Scientist: The target is a DUF4160 domain-containing protein from Longimicrobium.

Target sequence: MPVVLREDGWKFVIYPNDHPPPHVHVRRAGGIRVKVLLPHSGESVRIVWFRDGPPLEAARAGLLVEKHADVLLAAWERIHGLP

Starting antibody Fv: VH: QVQLKQSGAELMKPGASVKISCKATGYTFTSYIMEWVKQRPGHGLEWIGEIEPGDGERNYNEKFKGKATLTADTSSNTAYMQLSSLTSEDSAVYYCARKDFYVRGGTLRAAIDFWGQGTSVTVSS VL: DIQLTQSPASLSASVGETVTITCRASGNVYNFLAWYQQKQGKSPQLLVYNANILRDGVPSRFSGSGSGTQYSLKINSLQPEDFGNYYCQHLYSPDSTFGGGTKLELK

The two are predicted to dock like this:
Amino acid sequence: MPVVLREDGWKFVIYPNDHPPPHVHVRRAGGIRVKVLLPHSGESVRIVWFRDGPPLEAARAGLLVEKHADVLLAAWERIHGLP
Amino acid sequence: QVQLKQSGAELMKPGASVKISCKATGYTFTSYIMEWVKQRPGHGLEWIGEIEPGDGERNYNEKFKGKATLTADTSSNTAYMQLSSLTSEDSAVYYCARKDFYVRGGTLRAAIDFWGQGTSVTVSS
Amino acid sequence: DIQLTQSPASLSASVGETVTITCRASGNVYNFLAWYQQKQGKSPQLLVYNANILRDGVPSRFSGSGSGTQYSLKINSLQPEDFGNYYCQHLYSPDSTFGGGTKLELK
């Protein structure tokens, strides 16, 4: 599993074979799975879908993506080329 | 401007299948879930299911499993719903609609913010 | 599954009146509650989401309120264009449901 970031039991995964738009899969062990679009400057964090957890945890995943947006966007670009 | 344009009205015989299209313009098709909703005359709105167009992940209302099949074609930005084994109970207006989940002010916001114009399906008895 | 009971099923009012439509959920939906307007022959249009957030472009005479299992849509000073059908919907779980609708008619 191509984990590009870890924080407080959360894993941030960018698959090499995923297609645009730039996104990250955010997971917690034995729990929620969230697909989150990587925001550009000034954009709201958009969640494509979430599974196996409550909406409050999905919101937390989205906030973590917002916090690490620059690092995650750079990781997407390294793995897939420019967006 | 976001638009969802659905295919035209259908008059069908019992037992047939019909495929309804929903063409999306004005936004990135693969960034949003597409919802499908049924409305029978004199009845309210009923959720059929949803599809994530980018990876084809689907969720169905249990009532519609085996009845409805959702697909998407990202090359044409078009979502589809096929209804099989039609009966008079399938006579309704069917809508596609865009679902948006986003985080603002520390909270998750959720809405179905744009709707197609609807497709009337009439199944003769 | 969470069910929504919407009331009243129909109501008649005059232009300029204030009306309130209610939506009761069989379980907590944590303000993941939306309101839609549907005019005759048209598709539904979003008015309010997350219980109390007004969609951009919707007139301020519309307002949503509530929490937990009880929610309301209030329309102040009705205008002729406000007559039609209104629906609530929850988006708390993957399986969403709609209320039964309220028909708002000119008296």
């Amino acid at each position: 599993m191509p984990v590009v970031l870890r924080e407080d039991g959360w894993k941030f995964v960018i698959y090499p074979n995923d297609h645009p738009p730039p996104h990250v899969h955010v997971r917690r062990a034995g729990g929620i799975r969230v697909k989150v679009l990587l925001p550009h400057s000034g954009e709201s964090v958009r969640i494509v879908w979430f599974r196996d957890g409550p909406p409050l945890e999905a919101a937390r995943a989205g906030l973590l993506v917002e916090k690490h947006a620059d690092v995650l966007l750079a990781a997407w670009e390294r793995i897939h080329g420019l967006p | 401007q976001v638009q969802l344009k659905q295919s035209g009205a259908e008059l069908m015989k019992p037992g047939a299948s019909v495929k309804i299209s929903c063409k999306a313009t004005g936004y990135t098709f693969t960034s949003y879930i597409m919802e499908w909703v049924k409305q029978r005359p004199g009845h309210g709105l009923e959720w059929i299911g949803e599809i994530e167009p980018g990876d084809g992940e689907r969720n169905y209302n249990e009532k519609f499993k085996g009845k409805a099949t959702l697909t998407a074609d990202t090359s044409s930005n078009t979502a589809y719903m096929q209804l099989s084994s039609l009966t008079s109970e399938d006579s309704a207006v069917y809508y596609c609609a865009r679902k948006d989940f986003y985080v603002r002010g520390g909270t998750l916001r959720a809405a179905i913010d744009f709707w197609g114009q609807g497709t009337s399906v009439t199944v003769s008895s | 599954d969470i069910q929504l009971t919407q009331s009243p099923a129909s109501l008649s009012a005059s232009v300029g009146e204030t009306v309130t439509i209610t939506c009761r959920a069989s379980g907590n939906v944590y303000n993941f509650l939306a309101w839609y307007q549907q005019k005759q022959g048209k598709s539904p249009q979003l008015l309010v989401y997350n219980a109390n957030i007004l969609r951009d472009g919707v007139p301020s005479r519309f307002s949503g309120s509530g929490s937990g299992t009880q929610y309301s849509l209030k329309i102040n000073s009705l205008q002729p264009e406000d007559f039609g059908n209104y629906y609530c919907q929850h988006l708390y779980s993957p399986d969403s449901t709609f209320g039964g609708g309220t028909k708002l008619e000119l008296k």

All structures and outcomes here are computed, and none has been measured experimentally.

Scientist: Numbering each chain sequentially, heavy S31 in CDR-H1 grazes target P21, L37, R46 and V48. Is S31L predicted to improve on the template, our best design so far?

Colleague: No, they look roughly equal. Leucine packs against P21 and L37, but this extra hydrophobic contact seems to add little. Serine stays.

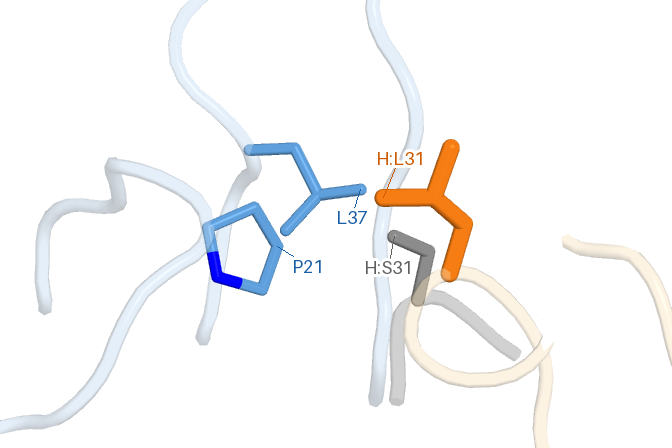
Heavy S31L near target P21 and L37, with the old side chain gray, the new one orange and target residues blue. Only one of the repeated predictions is pictured each time, with dashes for its possible hydrogen bonds; the description keeps to bonds found in a majority of the models.

Scientist: Heavy Y32 lies against target R46 and hydrogen-bonds to it. Would Y32V outcompete the template?

Colleague: Plausibly not; they are modelled as evenly matched. Valine hardly reaches R46, and heavy R98 sits near that like charge. Heavy E52 gains contacts with target K35 and W49, which may compensate. We keep tyrosine.

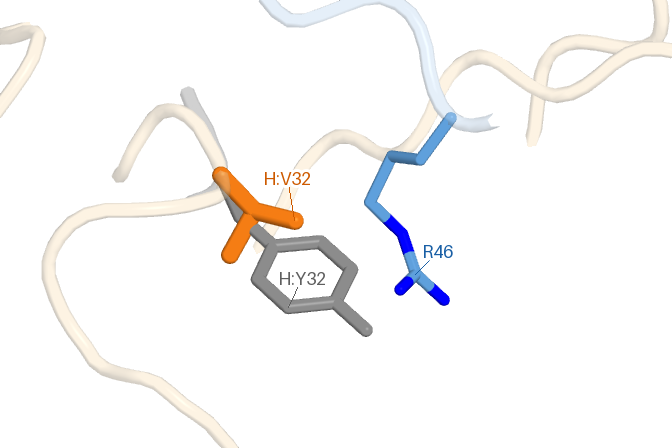
Heavy Y32V beside target R46.

Scientist: In CDR-H3, heavy F101 pairs backbones with target I47 and packs against I47 and F50, while heavy Y102 skims V45, R46 and I47. Do F101Y and Y102N weaken binding?

Colleague: No, predicted binding is about unchanged. Y101 preserves phenylalanine's contacts, probably because the ring remains, and N102 hydrogen-bonds to target S44. Neither is adopted.

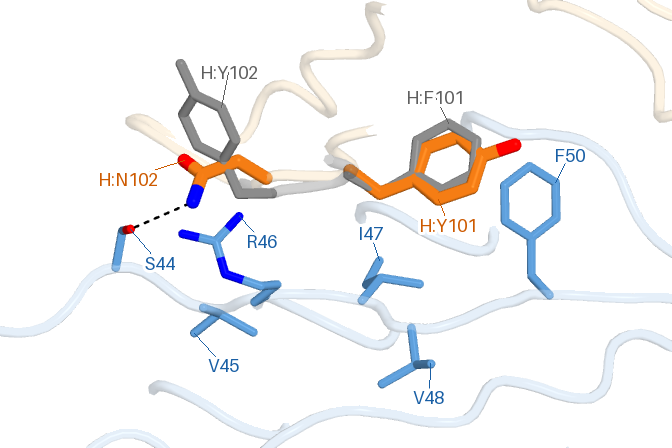
Heavy F101Y and Y102N with target S44 through V48 and F50.

Scientist: In CDR-H2, heavy G54 makes a backbone hydrogen bond to target H19, and heavy D55 forms a salt bridge with K35. Is G54F with D55F favourable?

Colleague: No, it is predicted to be unfavourable and is dropped. The complex has no reliable modelled arrangement. Bulky rings may crowd the loop, and phenylalanine cannot pair with lysine's charge, but the two effects are inseparable here.

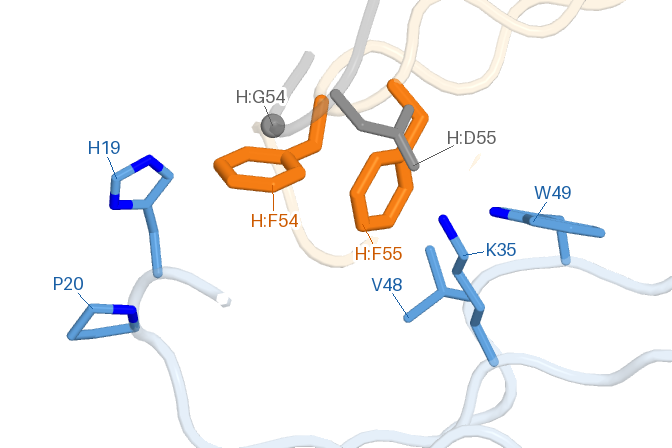
Heavy G54F and D55F near target H19, P20, K35, V48 and W49.

Scientist: Another variant pairs heavy D55N, at that salt bridge, with light F32D, where the CDR-L1 ring rests on target P55. Is it an improvement?

Colleague: No, a predicted step backward, so the template stands. Again the docking is uncertain. Asparagine lacks the charge and aspartate is a poor partner for proline's nonpolar ring; either could be responsible.

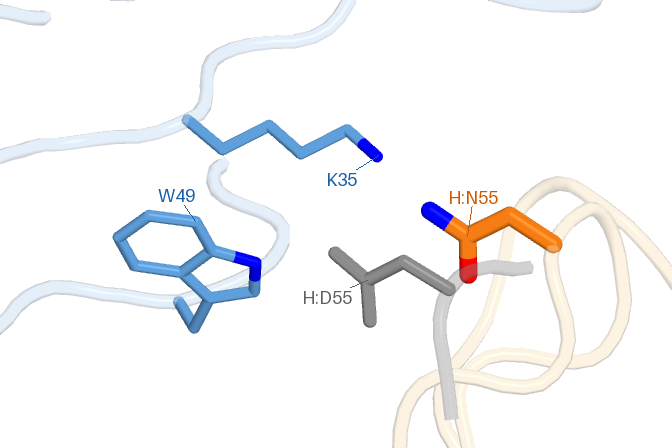
Heavy D55N near target K35 and W49.

Scientist: Light P94 in CDR-L3 has no lasting contact with the target. Would P94G outcompete the template?

Colleague: Yes, by a large predicted margin, and it becomes the template. Glycine makes no steady contact either, but light Y92 now packs against target F50, heavy E52 against K35 and heavy Y102 against S44. Removing proline's backbone constraint may let the loops settle better.

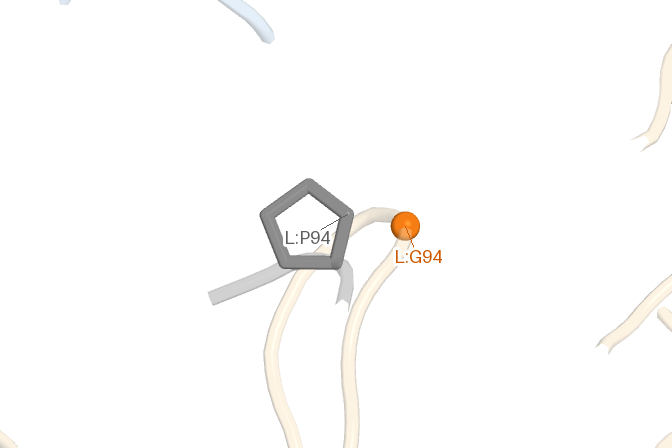
Light P94G, with the old binder laid onto the new pose and no target residue close enough to draw.

Scientist: Light Y92 now lies against target F50 and P55. Does Y92R weaken binding?

Colleague: Yes, the prediction is weaker, so tyrosine stays. Arginine finds no stable contact. Lost packing may be only part of it, since a positive charge could be unwelcome beside this nonpolar patch.

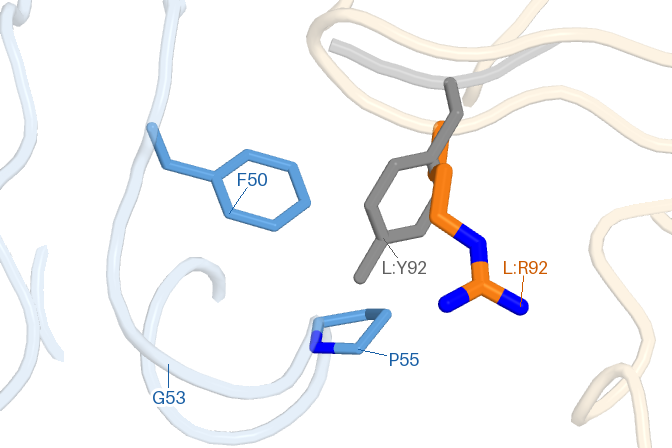
Light Y92R near target F50, G53 and P55.

Scientist: Heavy F101 still has its backbone bond to target I47 and its ring against I47 and F50. Is F101S favourable?

Colleague: No, it is computed to be unfavourable and is discarded. The backbone bond survives, but the packing disappears. Light S93 gains a hydrogen bond to target R51, and heavy E52 shifts its packing from K35 to W49. Serine is probably too small and polar to cover I47 and F50.

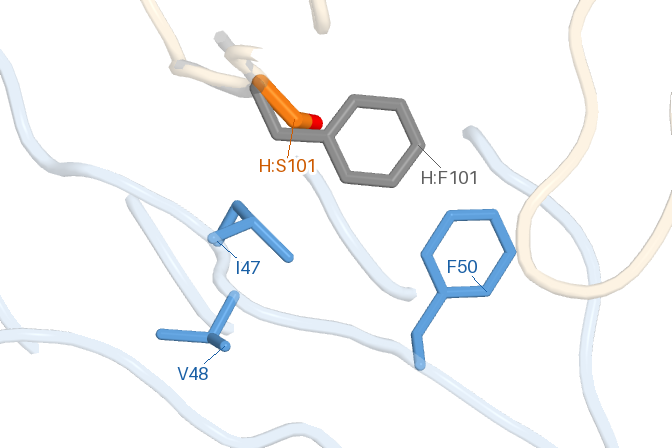
Heavy F101S beside target I47, V48 and F50.

Scientist: Heavy V103 pairs backbones with target V45 and nestles against I47, A59 and L63. Light S93 touches target F50 and hydrogen-bonds to its backbone. Do V103E and S93N improve on the template?

Colleague: No, they are a large predicted step backward, and both are rejected. No dependable binding geometry emerges. Burying glutamate among hydrophobic residues is a likely cost, though asparagine could also disturb the fit at F50.

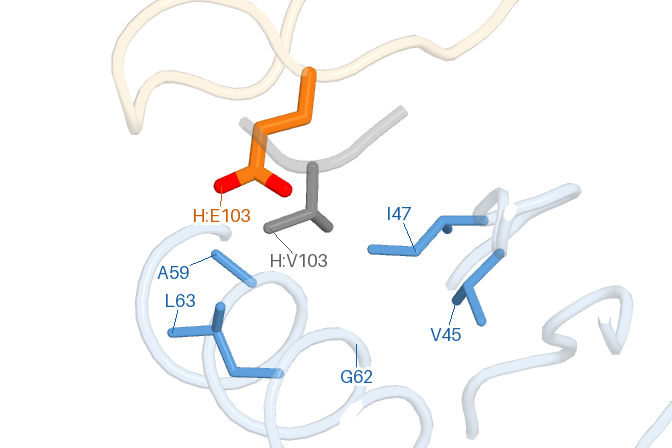
Heavy V103E among target V45, I47, A59, G62 and L63.

Scientist: Next, heavy F101M replaces the ring against target I47 and F50, and heavy T107K replaces a residue that just brushes A59. Would this variant outcompete the template?

Colleague: Yes, the prediction favors it, and both carry forward. Methionine keeps the backbone bond and the packing, while lysine still only brushes A59. Heavy T28 gains contact with target P21, heavy T30 bonds to the P20 backbone, and heavy E52 packs against W49 instead of K35. A flexible hydrophobic side chain may seat better, but neither substitution can be credited alone.

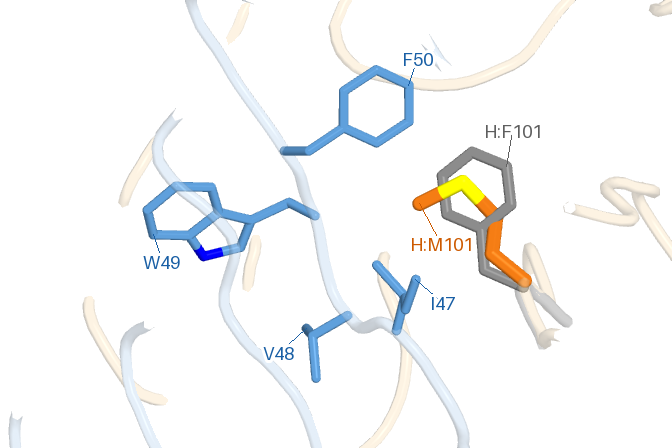
Heavy F101M beside target I47, V48, W49 and F50.

Scientist: Heavy D100 in CDR-H3 forms a salt bridge with target R46. Does D100R weaken binding?

Colleague: Yes, modelled binding is weaker, so aspartate stays. Arginine makes only glancing contact with R46, and heavy Y102 shifts from target S44 to R46. Replacing an attraction with like charges probably explains the loss.

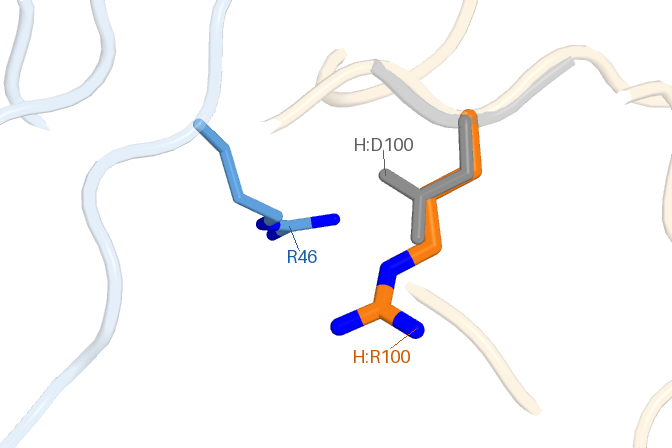
Heavy D100R beside target R46.

Scientist: Heavy T30 hydrogen-bonds to the target P20 backbone. Heavy E52 has a salt bridge with K35 and packs against V48 and W49. Is T30L with E52P favourable?

Colleague: It is neutral in the prediction, and the template stands. Leucine lies against H19 and proline against W49. Heavy D55 packs against K35 but nears the like-charged target D18, heavy E57 pairs with target R33, and heavy V103 loses L63. The gains may offset the lost contacts.

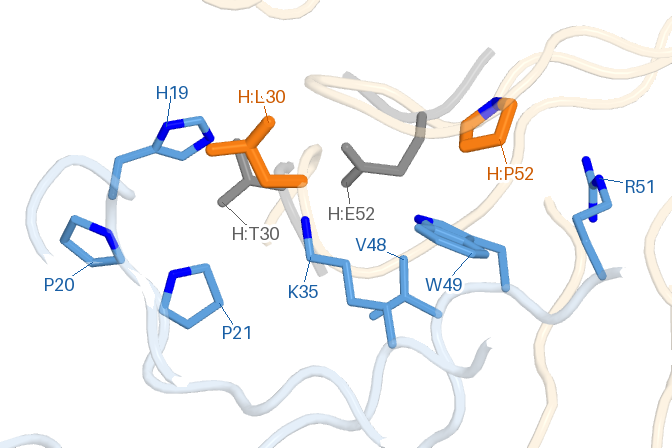
Heavy T30L and E52P near target H19, P20, P21, K35 and W49.

Scientist: What about heavy E52D, at that same contact with target K35, V48 and W49, plus light Y30D, at a CDR-L1 position with no persistent contact? Is that an improvement?

Colleague: Yes, a predicted improvement, and both join the template. Heavy D52 keeps the salt bridge and the W49 packing, gives up V48 and adds a hydrogen bond to W49. Light D30 still makes no steady contact. The shorter acid may suit K35 and W49 together, though its contribution is not isolated.

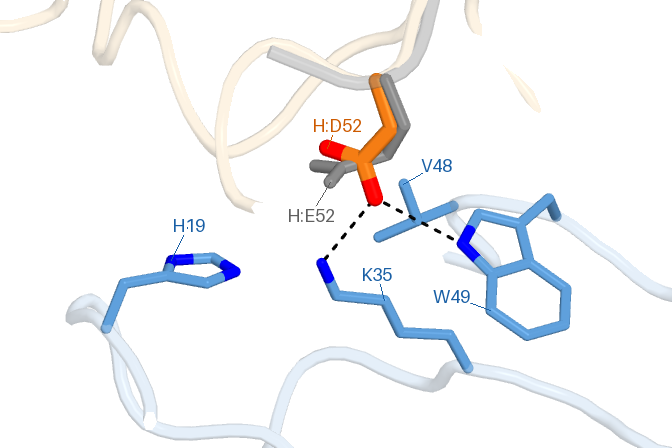
Heavy E52D near target H19, K35, V48 and W49.

Scientist: Light Y92 still rests on target F50 and P55. Would Y92A outcompete the template?

Colleague: Plausibly not; the predictions are about level, and tyrosine stays. Alanine loses that packing, and the contacts of heavy V103 with I47 and light S93 with R51 also go. However, heavy E50 forms a salt bridge with target R51, heavy S31 packs against L37 and heavy M101 against W49. The ring seems dispensable, so arginine's earlier cost may reflect its charge or length.

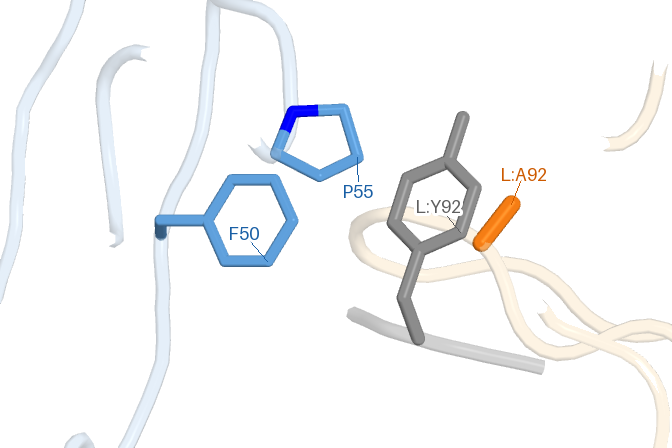
Light Y92A near target F50 and P55.

Scientist: Heavy E50 in CDR-H2 only skims target R51. Does E50R weaken binding when light Y92W replaces the tyrosine on F50 and P55?

Colleague: No, predicted binding is much the same, and neither is kept. Arginine grazes W49, while tryptophan covers the same residues as tyrosine. Heavy M101 gains contact with W49, but heavy Y102 loses S44 and light S93 loses its R51 bond. The larger ring brings no evident benefit in this pairing.

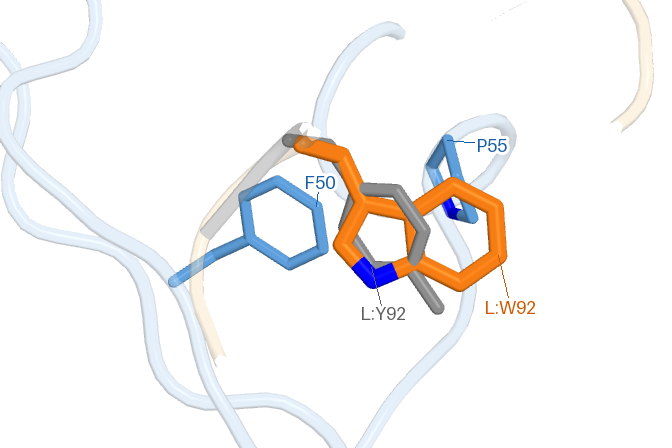
Light Y92W beside target F50 and P55.

Scientist: Heavy D52 engages target K35 and W49, and heavy R104 in CDR-H3 hydrogen-bonds to target S44. Is D52N with R104G favourable?

Colleague: No, it is predicted to be unfavourable, and both are dropped. Asparagine only grazes K35, V48 and W49, and glycine has no steady contact. Heavy T30 loses P20, heavy E57 loses W49 and heavy Y102 loses S44. Proline was tolerated at heavy 52 in another pairing, so the missing charge may not be the whole cause; losing R104 could matter too.

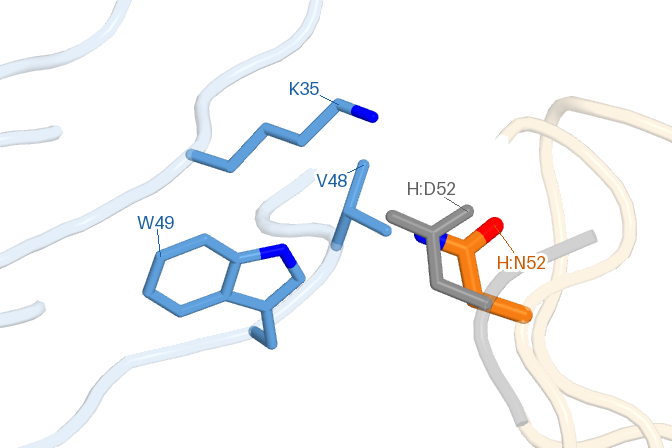
Heavy D52N near target K35, V48 and W49.

Scientist: Which design comes out best, and what does this target want?

Colleague: The best carries heavy E52D, F101M and T107K with light Y30D and P94G. It is predicted to be far better than the start, with a confidently modelled interface.

Final sequence: VH: QVQLKQSGAELMKPGASVKISCKATGYTFTSYIMEWVKQRPGHGLEWIGEIDPGDGERNYNEKFKGKATLTADTSSNTAYMQLSSLTSEDSAVYYCARKDMYVRGGKLRAAIDFWGQGTSVTVSS VL: DIQLTQSPASLSASVGETVTITCRASGNVDNFLAWYQQKQGKSPQLLVYNANILRDGVPSRFSGSGSGTQYSLKINSLQPEDFGNYYCQHLYSGDSTFGGGTKLELK

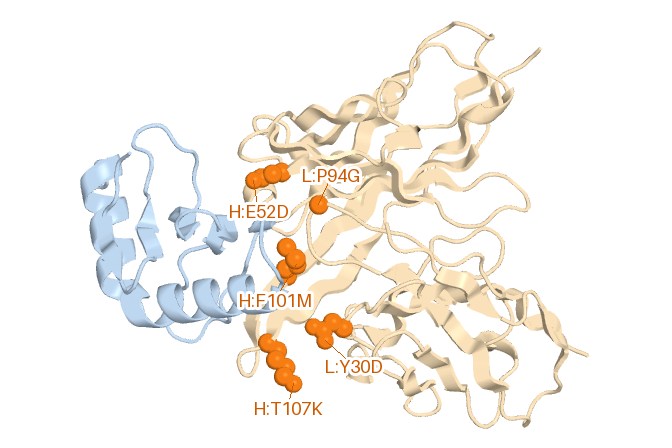
The final complex, with the target pale blue, the binder pale orange and side chains that differ from the start as orange spheres.

Colleague: The predictions favor a CDR-H3 that pairs its backbone with target V45 and I47 and covers the neighbouring hydrophobic surface. That means a sizeable nonpolar side chain at heavy 101 against I47 and F50, and valine at heavy 103 against I47, A59 and L63. Heavy L108 and light F32 cover P55, and heavy I33 covers V48 and W49.

They also favor acids facing the target's positive charges, with heavy D100 at R46 and heavy D52 and D55 at K35, although the latter two positions change only in paired substitutions. Glycine is favored at light 94, apparently for an indirect effect, while light 92 tolerates a ring or alanine.

They argue against serine at heavy 101 and arginine at heavy 100 or light 92. Less certainly, they discourage acids at heavy 103 or light 32 and bulky rings at heavy 54 and 55.